Mutations in an antibody Fv modelled against a copper-translocating ATPase

The target is a copper-translocating P-type ATPase from Saprospira, possibly a single domain of it.

Target sequence: MKKLVFKTSLQCANCQAKVQDELNAIPGLNWRLDLADADKKLYAEGDDIKAEKIIETIEDYGFDIELIDEE

Starting Fv, with heavy (H:) and light (L:) chains each numbered sequentially and target residues left unprefixed: VH: QVQLVESGGGLVQPGGSLRLSCAASGLTLSKGNVNWVRQAPGKGLEWVSVIFQRGRTEYADSVKGRFTISRHNSKNTLYLEMNSLRPEDTAVYYCARELDEGGEIAVVWGQGTTVTVSS VL: DIQLTQSPSSLSASVGDRVTITCQASQDVKRLLNWYQQKPGKAPKLLIYDASILETGVPSRFSASGSGTDFTFTISSLQPEDIATYYCQHLRSENNPGWTFGGGTKVEIK

Co-folded model of the target and the binder:
Amino acid sequence: MKKLVFKTSLQCANCQAKVQDELNAIPGLNWRLDLADADKKLYAEGDDIKAEKIIETIEDYGFDIELIDEE
Amino acid sequence: QVQLVESGGGLVQPGGSLRLSCAASGLTLSKGNVNWVRQAPGKGLEWVSVIFQRGRTEYADSVKGRFTISRHNSKNTLYLEMNSLRPEDTAVYYCARELDEGGEIAVVWGQGTTVTVSS
Amino acid sequence: DIQLTQSPSSLSASVGDRVTITCQASQDVKRLLNWYQQKPGKAPKLLIYDASILETGVPSRFSASGSGTDFTFTISSLQPEDIATYYCQHLRSENNPGWTFGGGTKVEIK
């Protein structure tokens, strides 16, 4: 099980709505976004998930994202 | 201040090849998604291709396998390499750069360059 | 595939009239929809992005609203310089990485 934590610029529910369908389409990804957090952290976990795919997905919609922790 | 300038259009025979360029100033092309869009005479706008910030490319079905989009970061220039050209590829070709800030995506357009595919 | 259906395909109106154009998406596109004005021989000019945000320098008689599948573009008082073709455009969604354009609406003065 791989666990990744990202800092993002996803400020609100409308921001989340723009990316959530594509995130949900990534095979094996379980994710949640903490909009109450100052860093707007995206938590990701799964067995074969790739940070690069998650980053690309978020950036394709014009948001910033940075991997800040990996377990 | 932001400007996109397309060039390389011209008259070419069916089956021929052409390379279009889009030179950018006032912004860095690699920091946003960049698209080619075309418009045949008297017709609507048709998306052709995109190159994403990290270099992934996508193509309209009508051009897939024949056209190649690329970006030269140090020249701040977008390219469209067009092969096996057909009369239906006749159009004005525009480059268009997404300007995004927190997911609100505006677009900047070039002036266009004309490609004519005719015997 | 996402399809954008613009209505009407053309219209004629008098100076000062309120003009309304609709754009219907075949599936939910959120707010990822822009509106353009294009005059003959010119590149498209962005008027409205993110469904309702007016681009800098665009006159306030232009407005738009909507989200999801149903979008409306309005010119509150048509001016002679507004003769053009107007396009809606969706940027991307899941399984549709490319742009989609509506068929356009040609606006003329009576």

Nothing here rests on measurement; all structures and effects are predicted.

1. The L:L32T form of the binder is predicted to grip the target far less tightly than the starting design, the initial reference. In CDR-L1, leucine rests against the helical residues K18 and Y61, whereas the threonine mutant cannot be placed with confidence. A shorter, more polar side chain probably covers the lysine stem and aromatic ring poorly.

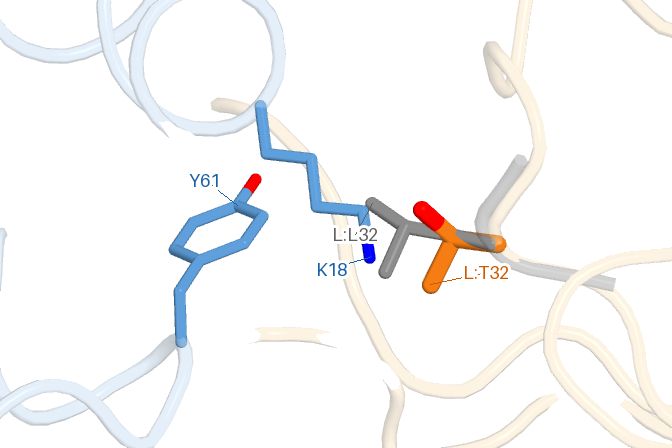
L:L32T with target K18 and Y61; in the close-ups, the old side chain is gray, the new one orange and target residues blue. The close-ups each come from a single predicted structure, whose polar contacts are dashed; some don't hold up in repeat predictions, and the text doesn't count them.

2. Under the H:E101L mutation, interaction with the target is expected to be strongly disfavoured. This CDR-H3 glutamate has no steady contact with the target, yet leucine leaves the binding position uncertain. The contacts offer no explanation.

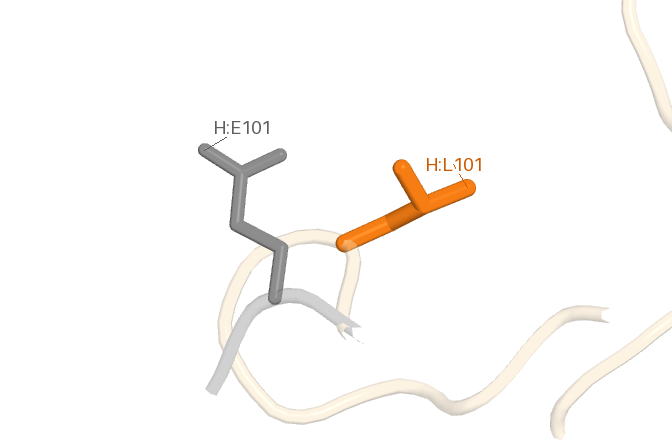
H:E101L laid onto the reference pose, with no target residue close enough to draw.

3. What L:L32Y does to predicted binding is weaken it greatly. Leucine's contacts with K18 and Y61 give way to an unreliable model of the complex. Since both smaller threonine and larger tyrosine fare badly, the site seems to need a particular size and shape.

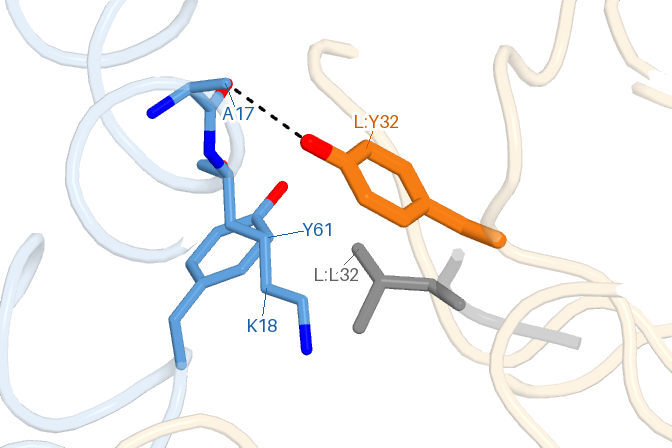
L:L32Y with target A17, K18 and Y61.

4. In the H:G102D mutant, computed recognition of the target is far poorer than in the reference. The CDR-H3 glycine only grazes C15, G62 and F63, and with aspartate no dependable arrangement emerges. There may be little room for a charged side chain, or the loop may need glycine's backbone freedom.

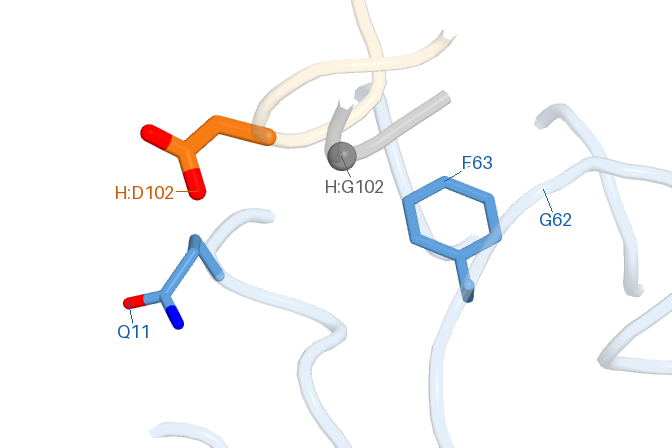
H:G102D with target Q11, G62 and F63.

5. The L:L32W form is modelled as gripping the target less tightly. Tryptophan is hydrophobic, like the leucine lying against K18 and Y61, but yields no trustworthy complex. Its broad, rigid ring is plausibly a poor fit between them.

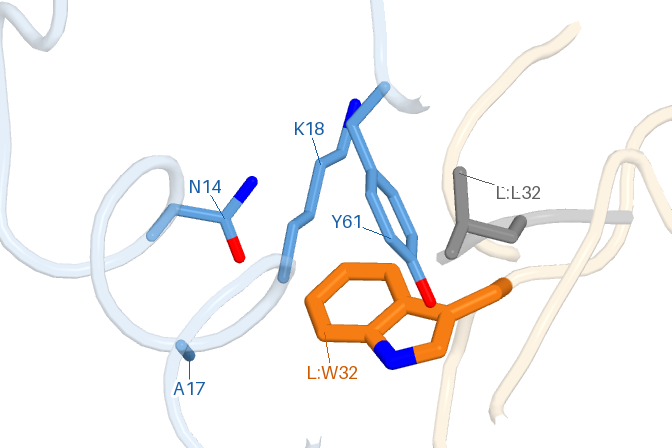
L:L32W with target N14, A17, K18 and Y61.

6. With H:F52H, the predicted interaction is heavily disfavoured. The CDR-H2 phenylalanine lies against D60, while the histidine mutant has no well-defined placement. Although histidine can hydrogen-bond to an acid, the larger nonpolar ring may matter more here.

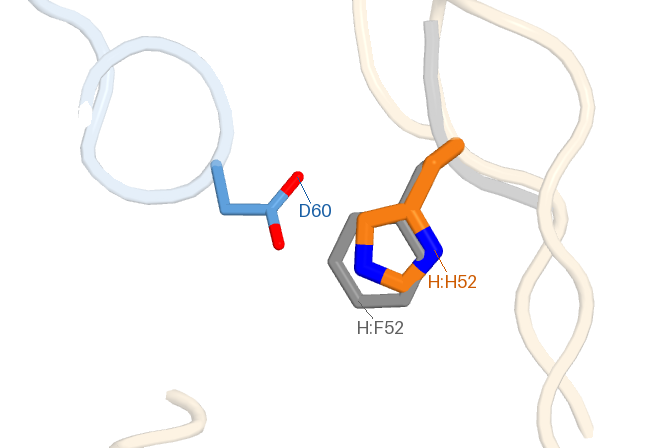
H:F52H laid onto the reference pose, with target D60.

7. The expected effect of L:K30R is to weaken binding sharply. The CDR-L1 lysine leans on A17 and forms a salt bridge with D21; with arginine, the docking is uncertain. Because the charge is conserved, the bulkier guanidinium group is the likely difficulty.

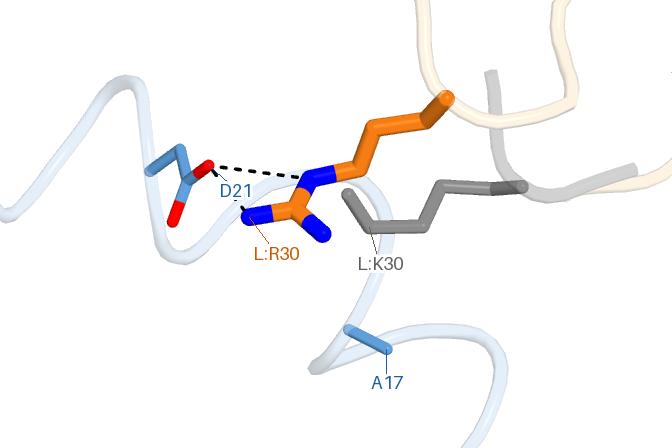
L:K30R with target A17 and D21.

8. In the L:R31D mutant, predicted recognition improves over the reference. The CDR-L1 arginine has no persistent target contact, whereas aspartate brushes N14 and K18. Elsewhere, H:G103 gains a backbone-to-backbone hydrogen bond with G62. Replacing a positive charge with a negative one near K18 plausibly helps, though the direct contact is faint. This mutant becomes the reference.

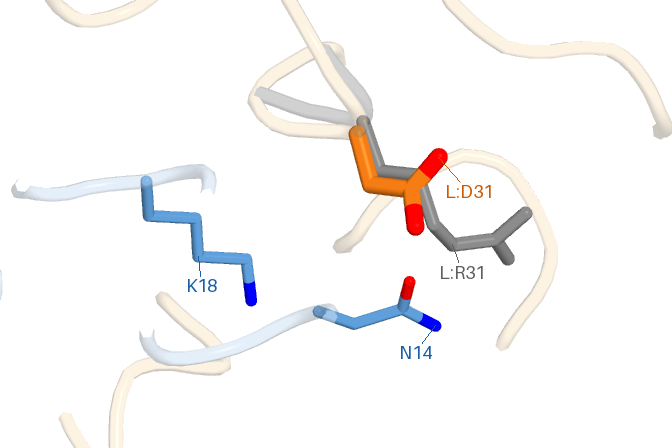
L:R31D with target N14 and K18.

9. The L:L32R form is computed to hold the target much less tightly. Leucine still meets K18 and Y61 in the new reference, but the arginine mutant finds no convincing position. A long cation next to K18 would probably add repulsion to the poor fit inferred for other replacements.

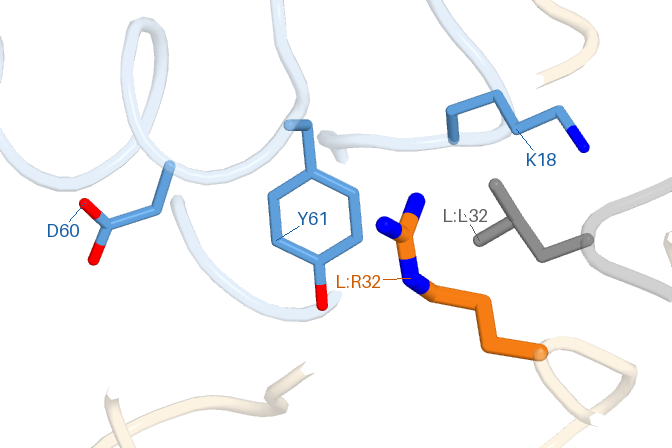
L:L32R with target K18, D60 and Y61.

10. Under L:K30R, now combined with L:R31D, interaction is again expected to be strongly disfavoured. Lysine here touches K18 as well as A17 and keeps its bridge to D21, while arginine leaves the complex unresolved. Removing the neighbouring positive charge does not appear to make arginine acceptable.

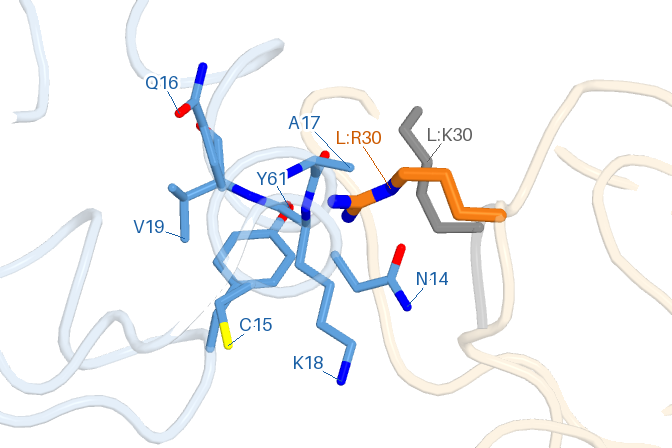
L:K30R laid onto the reference pose, with target N14, C15, Q16, A17, K18, V19 and Y61.

11. What H:Q53K does to modelled binding is strengthen it. Glutamine and lysine at this CDR-H2 position both make only glancing contact with E59, so the contacts alone do not account for the gain. Longer-range attraction to the acidic helix bearing E56, E59 and D60 is a reasonable inference. The mutation joins L:R31D in the reference.

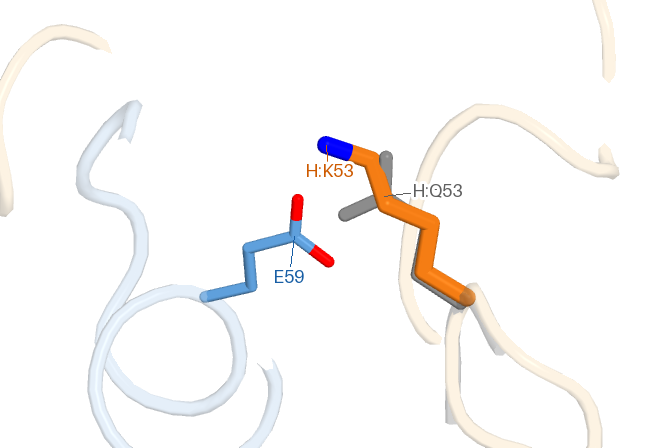
H:Q53K with target E59.

12. With L:L32W in this updated background, predicted recognition is much poorer. This time tryptophan does contact K18 and Y61, as leucine does, but the heavy-chain contacts shift. H:K53 gains a salt bridge with E59, while H:R56 loses both its packing and its salt bridge with E56. H:D100 leaves G62, hydrogen-bonds to S9 and approaches the like-charged D64. The large ring seems to be accommodated at the expense of distant contacts.

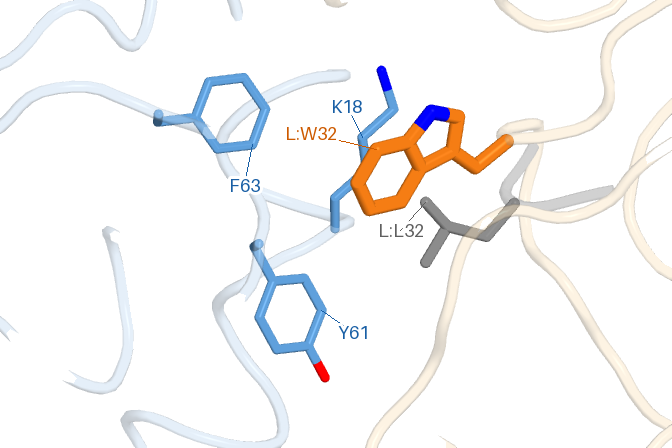
L:L32W with target K18, Y61 and F63.

13. The L:R92Y form is expected to grip the target far more weakly. The CDR-L3 arginine hydrogen-bonds to the D60 backbone and lies along D60 and Y61; tyrosine gives no credible complex. It probably cannot reproduce the reach and positive charge that suit this acidic helix end.

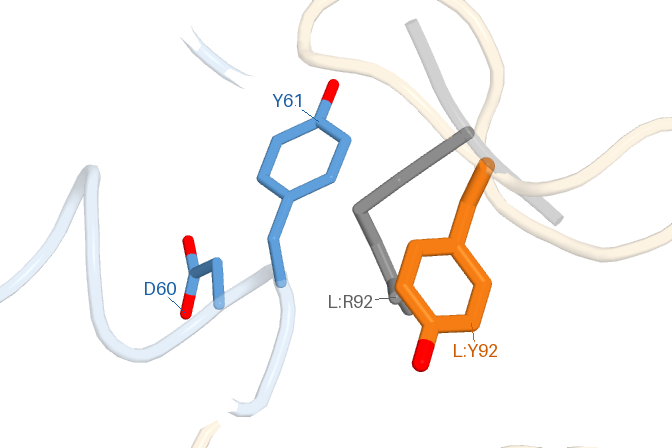
L:R92Y with target D60 and Y61.

14. Under L:E94P, the computed interaction is disfavoured. The CDR-L3 glutamate spans D21, E22 and A25 on a target helix, whereas proline keeps D21 and E22 but loses A25. Removing a charge beside these acids might be expected to help, but shorter reach or a constrained backbone apparently outweighs any benefit.

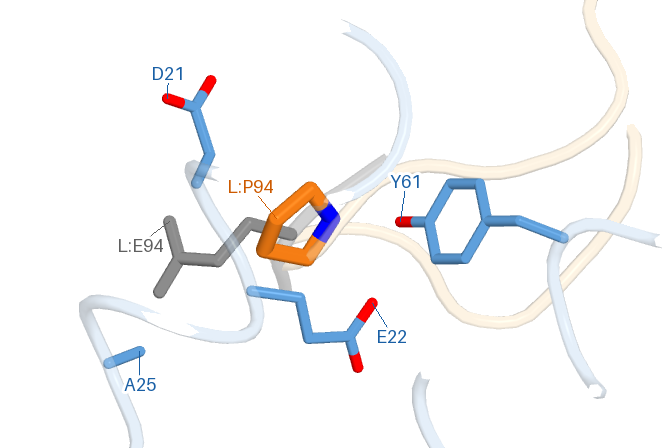
L:E94P with target D21, E22, A25 and Y61.

15. The predicted effect of L:E94L is to strengthen binding. Leucine retains glutamate's contacts with D21, E22 and A25. It likely relieves repulsion from the acids while, unlike proline, still reaching the alanine with a nonpolar surface. The reference now also carries L:E94L.

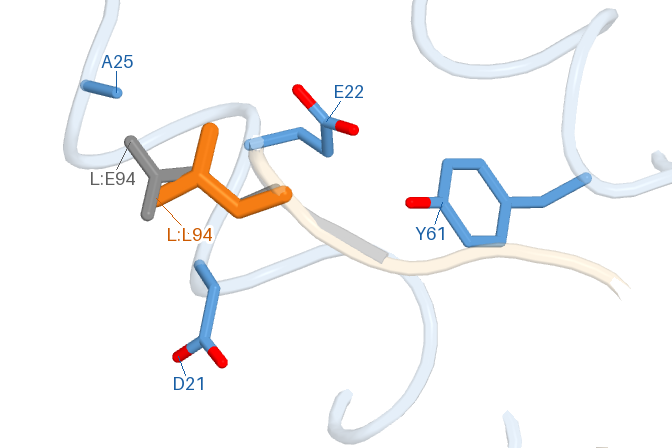
L:E94L with target D21, E22, A25 and Y61.

16. In the L:L94D mutant, modelled recognition falls far below the reference. Aspartate stays against D21 and E22 but loses leucine's contact with A25. It appears to combine glutamate's unfavourable charge with proline's short reach.

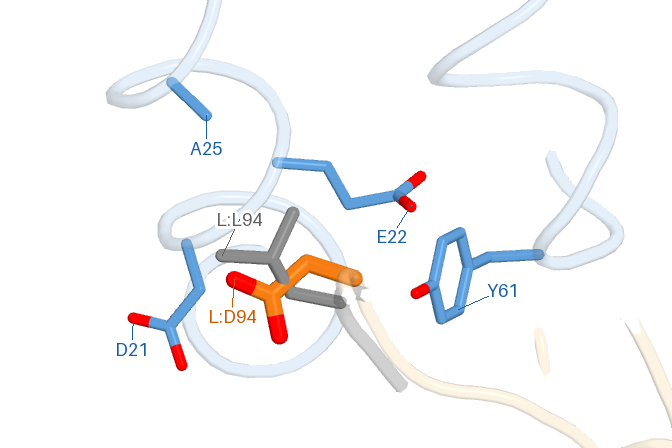
L:L94D with target D21, E22, A25 and Y61.

17. The L:D31Y form is predicted to hold the target less tightly. In the current reference, aspartate hydrogen-bonds to N14, whereas tyrosine merely rests against it. Losing that bond and the negative charge near K18 probably costs more than the ring contributes.

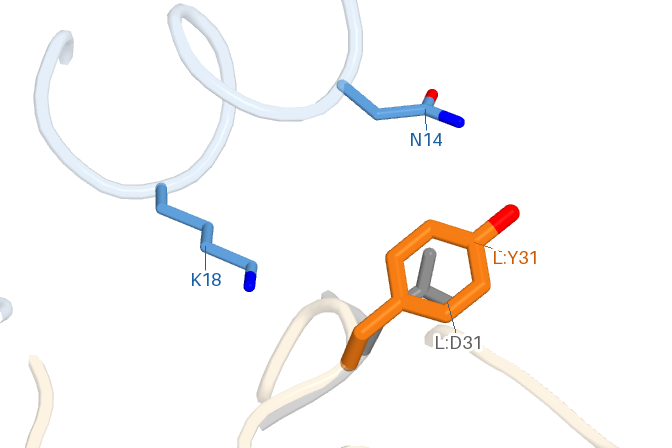
L:D31Y with target N14 and K18.

The best design overall carries L:R31D, H:Q53K and L:E94L. Its interface is modelled with confidence, and its predicted binding is far better than that of the starting design.

Final sequence: VH: QVQLVESGGGLVQPGGSLRLSCAASGLTLSKGNVNWVRQAPGKGLEWVSVIFKRGRTEYADSVKGRFTISRHNSKNTLYLEMNSLRPEDTAVYYCARELDEGGEIAVVWGQGTTVTVSS VL: DIQLTQSPSSLSASVGDRVTITCQASQDVKDLLNWYQQKPGKAPKLLIYDASILETGVPSRFSASGSGTDFTFTISSLQPEDIATYYCQHLRSLNNPGWTFGGGTKVEIK

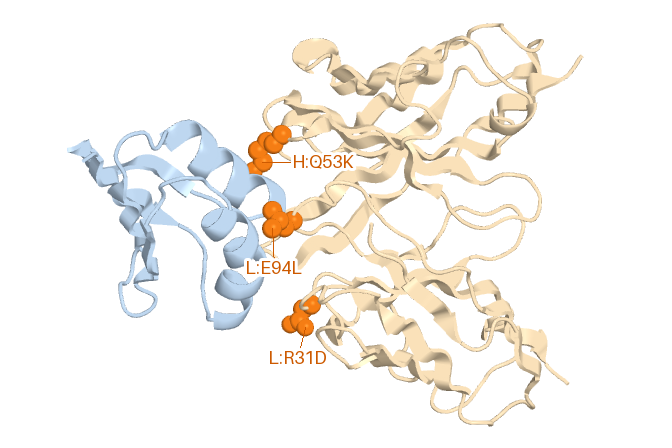
The final complex, with the target pale blue, the binder pale orange and side chains that differ from the start as orange spheres.

The predictions favour a binder that matches the target's local charges and fits closely around K18 and Y61. The acidic helix bearing E56, E59 and D60 suits positive side chains: H:K53 lies against E59, H:R54 and H:R56 supply salt bridges, and L:R92 bonds to the D60 backbone. Phenylalanine is preferred to histidine at H:52, beside D60. Around N14 and K18 the preference turns acidic, with L:D31 bonding to N14 and L:D50 pairing with K18, while L:K30 reaches D21. Medium-sized aliphatic side chains are favoured at L:32, against K18 and Y61, and at L:94, across D21, E22 and A25. H:N33, H:D100, H:G103 and H:I105 complete the modelled interface, although they, like H:R54, H:R56 and L:D50, are untested by mutation.

The predictions argue against smaller polar, aromatic or positive replacements for L:L32, acids or proline at L:94, arginine at L:30, and tyrosine at L:31 or L:92. They also favour keeping H:E101 and H:G102, which appear to matter despite little direct contact with the target.